The target is a DUF559 domain-containing protein.

Target sequence: MSQLEMLLLHHIRALKLEVPVSEYRFHETRRWRFDFAYPDLQLAIEVEGGTWSNGRHNRAKGYEADCEKYNTAALRGWTVLRFTGDMIKKGLAIQMIEEALRD

Starting minibinder: DELEEVFRLLLSMLRADGEPSGEMQAPISARESDARRVARLLAREGYDAEPRTRRSPRTGEVQAFLLDIRLAPRR

Predicted starting complex, target first:
Amino acid sequence: MSQLEMLLLHHIRALKLEVPVSEYRFHETRRWRFDFAYPDLQLAIEVEGGTWSNGRHNRAKGYEADCEKYNTAALRGWTVLRFTGDMIKKGLAIQMIEEALRD
Amino acid sequence: DELEEVFRLLLSMLRADGEPSGEMQAPISARESDARRVARLLAREGYDAEPRTRRSPRTGEVQAFLLDIRLAPRR
């Protein structure tokens, strides 16, 4: 678990929100995983850090693979929230998660 | 100690990049003493961290004490 993922999980626990499942596999045969998930709500959370972004989103293959994963999740009824490190540090990420859990 | 682990995580994130402000907002717990303890630890490392309440928008009840963290001014 990355430091950004640990920070976000700390925010969830500090506000006493429901603790998500980490590294959740949502597909029967593909090895796709969400960083965090609330499966009963079909709500997923993906943390996009600088190092992860540099290694993945800076290459066309990584982008295409992400599109396939996220489109597949959407077709299966998942709501996927994607957060940057800055969104986590500013408190915007936890605000949006709290809203999603309330509804 | 769980609060010390939180402090070390926050400090690591504050130092991890050349972020122009070196700022962040972090909830600590529902206990003011926990937030003030973390704030004191951050102060020793050169960061100002003022506790404030975060209240549930629905009920108005205190959910947690947050720290608004930034580099302290030079002395």

All structures and binding effects described here, however plausible, are computed predictions rather than measurements.

## Round 1: M13R

Met13, on the binder's first helix, rests against the target's Gln3, Leu4, Leu7 and Lys89. With M13R applied, predicted binding stays about the same, and the starting design remains the running best. Arginine loses Lys89 but keeps the other three contacts, probably because its long aliphatic stem can stand in for methionine. Elsewhere, binder Gln63 picks up target Leu15.

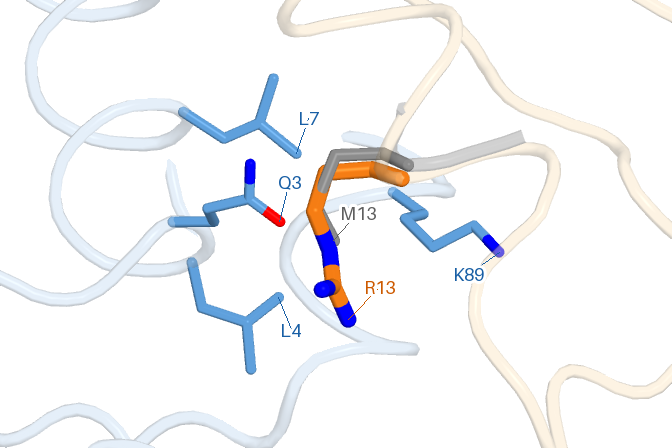
M13R beside target Gln3, Leu4, Leu7 and Lys89, with the old side chain gray, the new one orange and target residues blue. Here and below, any dashes link polar atoms that lie close in one sampled model; some don't hold up in repeat predictions, and the text doesn't count them.

## Round 2: Q25D

Gln25, on the binder's first strand, makes a backbone-to-backbone hydrogen bond with target Lys89. Variant Q25D shows a large loss of predicted affinity. Aspartate keeps that bond, so the contacts do not explain the drop.

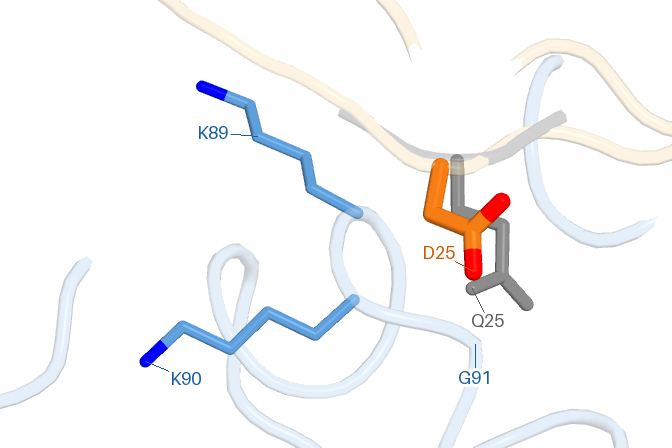
Q25D beside target Lys89, Lys90 and Gly91.

## Round 3: Q63E

Gln63, on the binder's third strand, hydrogen-bonds to target Glu98. The computed verdict on Q63E is reduced binding. The bond disappears and two carboxylates now sit close together, where they probably repel.

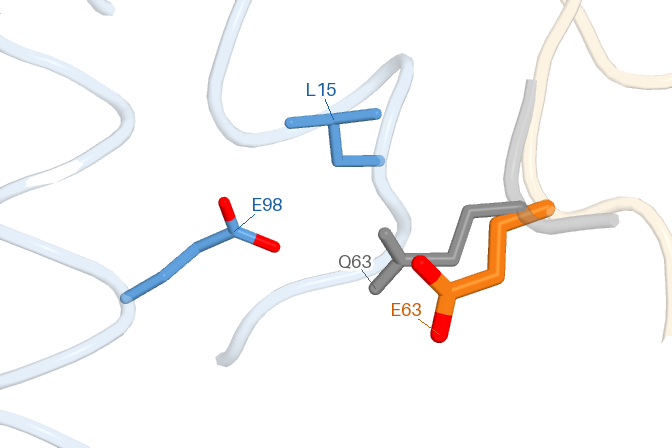
Q63E beside target Leu15 and Glu98.

## Round 4: P27Y

The swap P27Y replaces a first-strand proline that lies against target His11, Ala14 and Leu15 and has a backbone hydrogen bond to His10. The predicted outcome is an improvement, and this becomes the running best.

Tyr27 covers target His11, Leu15 and Ile94 and adds a backbone bond to His11. Binder Ile28 gains one to target His10, while binder Arg54 leaves Leu15. Unlike proline, tyrosine has a backbone NH and an unconstrained main chain, so the gain may reflect better hydrogen bonding as well as a larger packing surface.

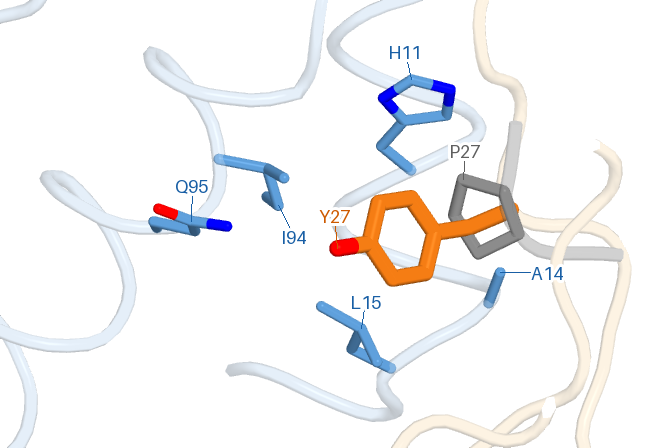
P27Y among target His11, Ala14, Leu15, Ile94 and Gln95.

## Round 5: Y27A

Y27A removes the ring that meets target His11, Leu15 and Ile94. With this swap, binding is expected to weaken, so tyrosine stays. Alanine retains only the Leu15 contact and the backbone bond to His10. Merely avoiding proline seems insufficient: the position also needs enough side chain to cover the surface.

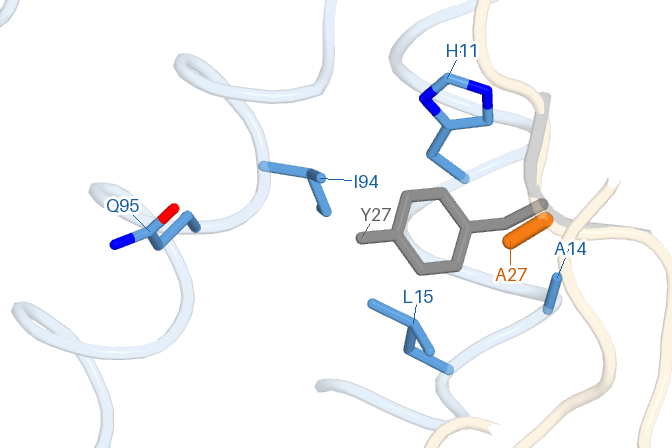
Y27A among target His11, Ala14, Leu15, Ile94 and Gln95.

## Round 6: Y27I

The same tyrosine, spanning target His11, Leu15 and Ile94, now gives way to a branched aliphatic residue. Variant Y27I gains predicted affinity and becomes the running best.

Isoleucine gives up Ile94 but keeps both backbone bonds and the packing against His11 and Leu15. Binder Arg54 returns to target Leu15, and binder Arg58 meets target Arg102 despite their like charges. Isoleucine plausibly fills the site without crowding its neighbors, and its β-branching suits a strand.

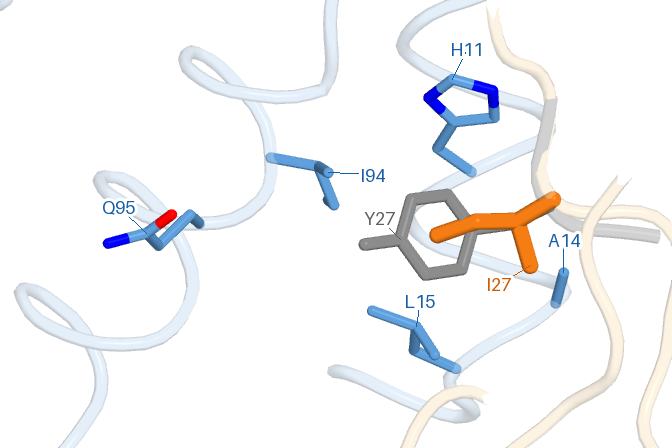
Y27I among target His11, Ala14, Leu15, Ile94 and Gln95.

## Round 7: A26W

Ala26, on the binder's first strand, only grazes target His11. The modelled verdict on A26W is sharply reduced binding. Tryptophan finds no stable partner, binder Ile27 loses its backbone bond to target His11, and binder Arg54 and Arg58 lose their packing. New salt bridges from binder Asp17 and Glu23 to target Lys89 and Lys90 do not compensate. The bulky indole probably disturbs the seating of the strand.

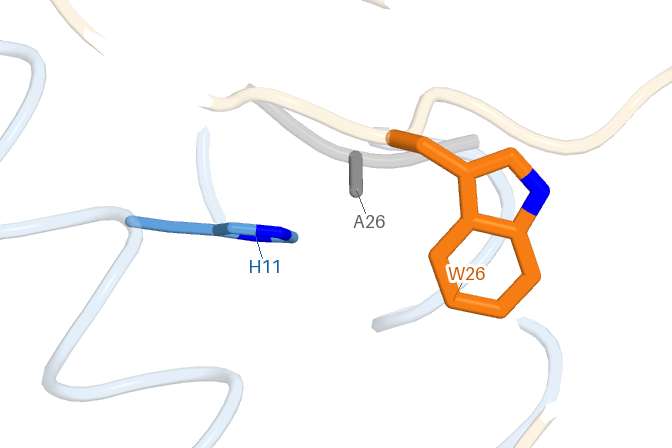
A26W beside target His11.

## Round 8: V6L and M13L

Two swaps are made in the binder's first helix: V6L, where valine touches target His10, and M13L, where methionine currently touches target Gln3, Leu4 and Leu7. Predicted binding improves, and both are carried forward.

Leu6 stays on His10. Leu13 keeps methionine's three partners and adds packing and a backbone hydrogen bond with target Lys89. Leucine favors a helix more than valine does, and it may also fit position 13 more snugly, but neither swap can be credited separately.

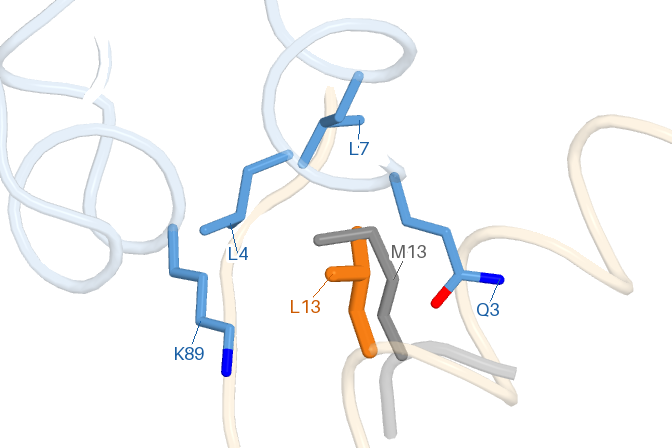
M13L beside target Gln3, Leu4, Leu7 and Lys89.

## Round 9: L9T and I28M

Binder Leu9, on the first helix, covers target Gln3, Met6 and Leu7, while binder Ile28 has a backbone bond to target His10. When L9T and I28M are applied, binding is predicted to weaken greatly.

Thr9 reaches only Gln3, forming a hydrogen bond, and Met28 merely brushes target Ala14. Binder Ser12 and Leu13 also lose their hydrogen bonds to the target. Lost nonpolar cover and a loosened strand could both contribute.

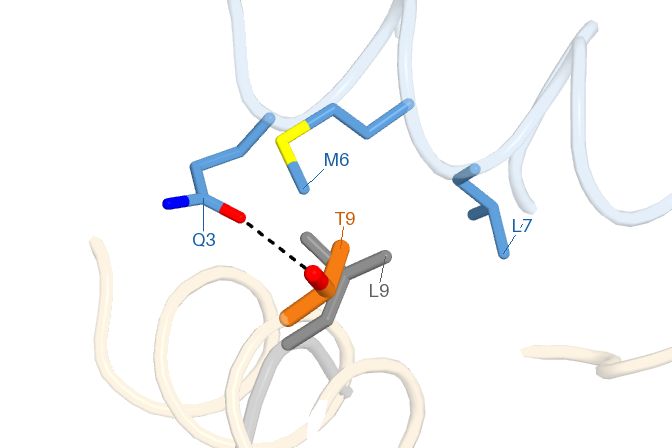
L9T beside target Gln3, Met6 and Leu7.

## Round 10: S12A

Ser12, on the binder's first helix, hydrogen-bonds to target Gln3. Variant S12A is roughly level with the running best in predicted affinity, and serine is retained. Alanine cannot make the bond and hardly reaches Gln3. The bond seems to be worth little, perhaps because water serves Gln3 equally well.

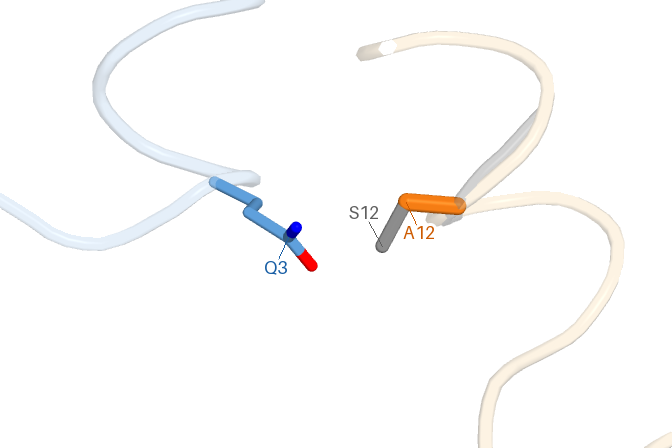
S12A beside target Gln3.

## Round 11: L9R and I27R

Binder Leu9 lies on target Gln3, Met6 and Leu7, and binder Ile27 on target His11 and Leu15. The computed verdict on L9R with I27R is much weaker binding.

The binder adopts a different pose, with Arg9 against target Thr29. Arg27 makes a backbone bond to target Glu28 and sits against the like-charged target Arg76. Charging two hydrophobic anchors probably makes the original face too costly to bury.

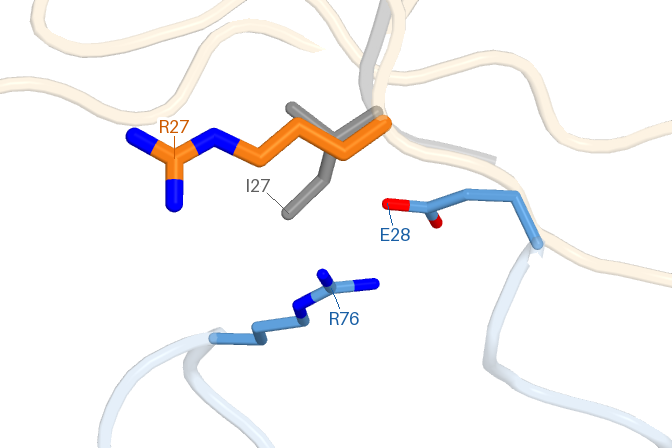
I27R near target Glu28 and Arg76, with the old binder laid onto the new pose.

## Round 12: I28K

The swap I28K alters the first-strand residue that has a backbone bond to target His10. The predicted outcome is a steep decline. Lysine loses that bond and only skims target His10 and Ala14. Binder Ile27 gains packing against target Ala14 and Ile94, but the backbone bond to His11 passes from it to binder Gln25. This suggests that the strand shifts, and that a side chain can matter even where the contact runs through the backbone.

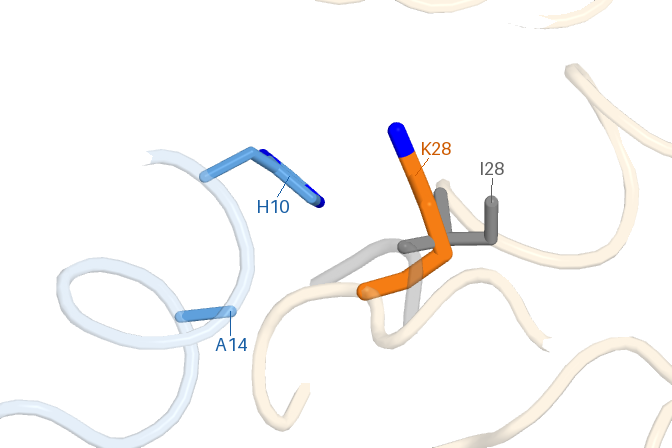
I28K beside target His10 and Ala14.

## Round 13: I27P and L71P

Binder Ile27 has backbone bonds to target His10 and His11 and touches Leu15, whereas Leu71, on the binder's third strand, has no lasting target contact. With I27P and L71P applied, binding is expected to weaken.

Pro27 lies against His11 and Ala14 but loses Leu15 and the His11 bond, and binder Ile28 loses its bond to His10. This reverses the hydrogen-bond gains of round 4. Pro71 still makes no steady contact, though it may distort its own strand.

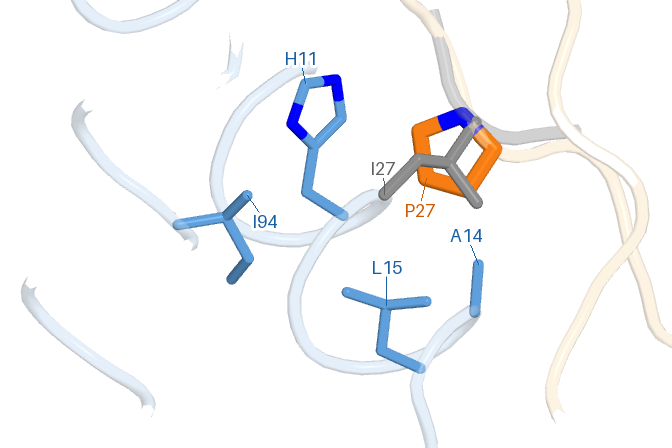
I27P among target His11, Ala14, Leu15 and Ile94.

## Round 14: L10R

Leu10, on the binder's first helix, makes only glancing contact with target Leu7. Variant L10R suffers a large loss of predicted affinity. The binder can no longer be placed reliably on the target, so there are no new contacts to interpret. Leu10 may support the binder's own core, where a charge would be poorly tolerated.

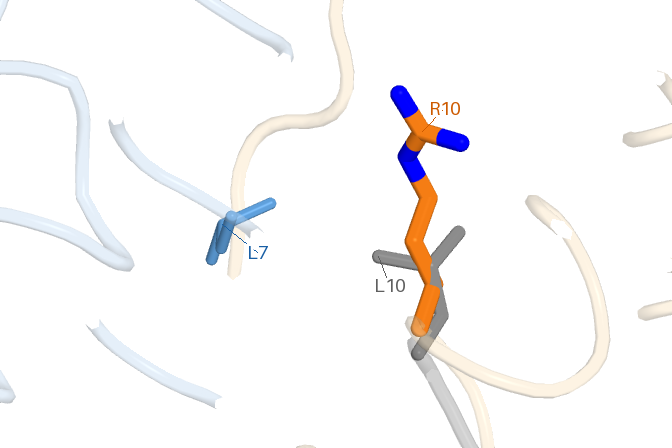
L10R beside target Leu7.

## Round 15: L13F and I27Y

Binder Leu13 sits among target Gln3, Leu4, Leu7 and Lys89, and binder Ile27 against target His11 and Leu15. The modelled verdict on L13F with I27Y is reduced binding.

Phe13 keeps all four partners but loses the backbone bond to Lys89, and binder Ser12 loses its bond to Gln3. Tyr27 again reaches target Ile94. Tyrosine already trails isoleucine in round 6, so the phenylalanine's share of the decline is uncertain.

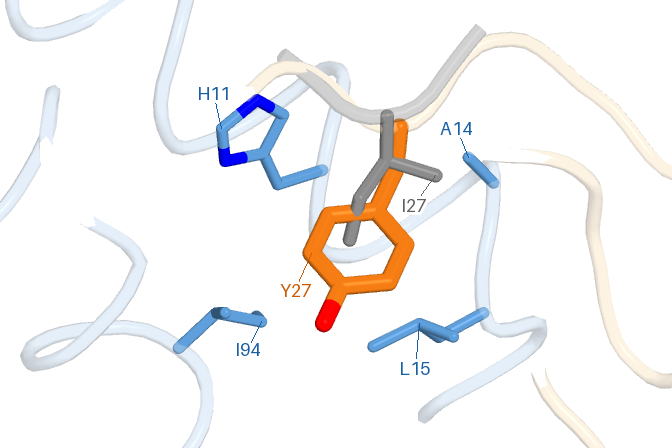
I27Y among target His11, Ala14, Leu15 and Ile94.

## Round 16: A26H and I27T

Two neighbors on the binder's first strand change: A26H, where alanine just reaches target His11, and I27T, where isoleucine covers His11 and Leu15. The outcome for predicted binding is a large decline.

His26 makes backbone bonds to target His11 and Lys89 and touches Lys90 and Gly91. Thr27, however, keeps only faint contacts, and binder Leu13 parts from Lys89, which pairs with binder Asp17. The strand appears to resettle at the expense of its anchor, through either swap or both.

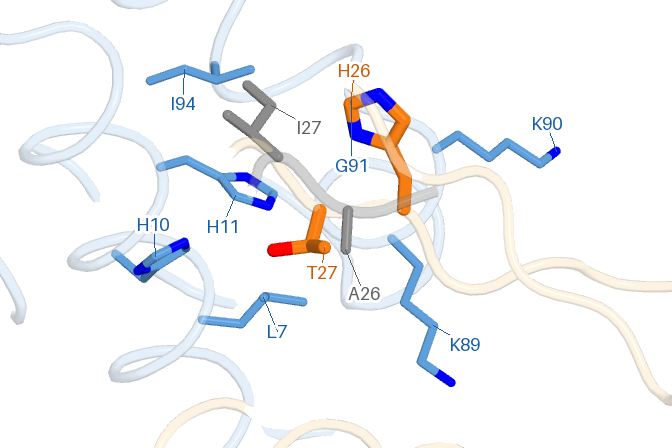
A26H and I27T among target Leu7, His10, His11, Lys89, Lys90, Gly91 and Ile94.

## Round 17: L9S

Binder Leu9, which spans target Gln3, Met6 and Leu7, is now changed alone. When L9S is applied, binding is predicted to weaken. Serine hydrogen-bonds to Gln3 but leaves Met6 and Leu7. As with threonine, a polar bond seems a poor substitute for hydrophobic packing here.

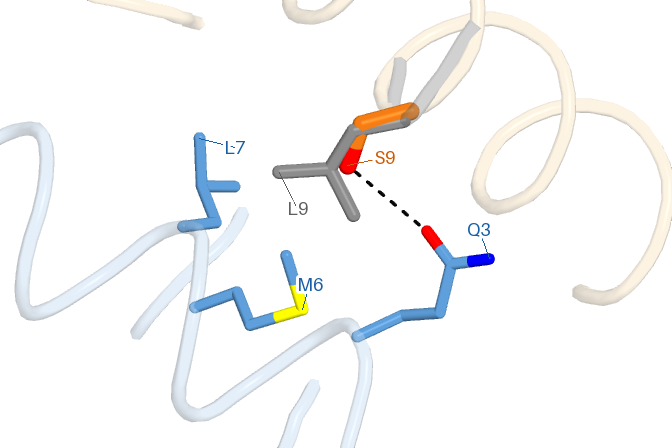
L9S beside target Gln3, Met6 and Leu7.

## The final design

The overall best is the design from round 8, which differs from the start by V6L, M13L and P27I. It is predicted to bind far better than the start, with a confidently modelled interface.

Final sequence: DELEELFRLLLSLLRADGEPSGEMQAIISARESDARRVARLLAREGYDAEPRTRRSPRTGEVQAFLLDIRLAPRR

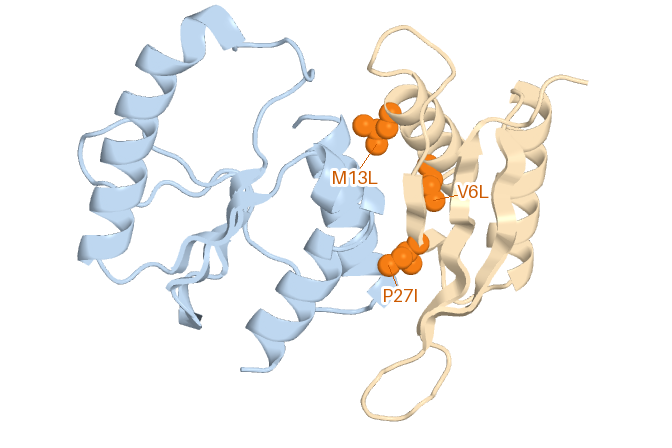
The final complex, with the target pale blue, the binder pale orange and side chains that differ from the start as orange spheres.

The predictions favor medium-sized aliphatic side chains at the main contacts. On the binder's helix, Leu6 meets target His10, while Leu9 and Leu13 together cover target Gln3, Leu4, Met6, Leu7 and Lys89. On the strand, position 27 covers target His11 and Leu15, and isoleucine serves better there than tyrosine, alanine or proline.

They also favor a strand that keeps its backbone bonds, from binder Gln25 to target Lys89 and from binder Ile27 and Ile28 to the target's His10 and His11 pair, with a small residue at 26. Binder Leu10 is best kept despite its slight contact, whereas position 12 accepts serine or alanine.

The predictions disfavor polar residues at binder position 9, bulk at 26, positive charge at 10 or 28, and negative charge at 25 or at 63, beside target Glu98. Added salt bridges and hydrogen bonds are not expected to make up for a lost hydrophobic anchor or a displaced strand.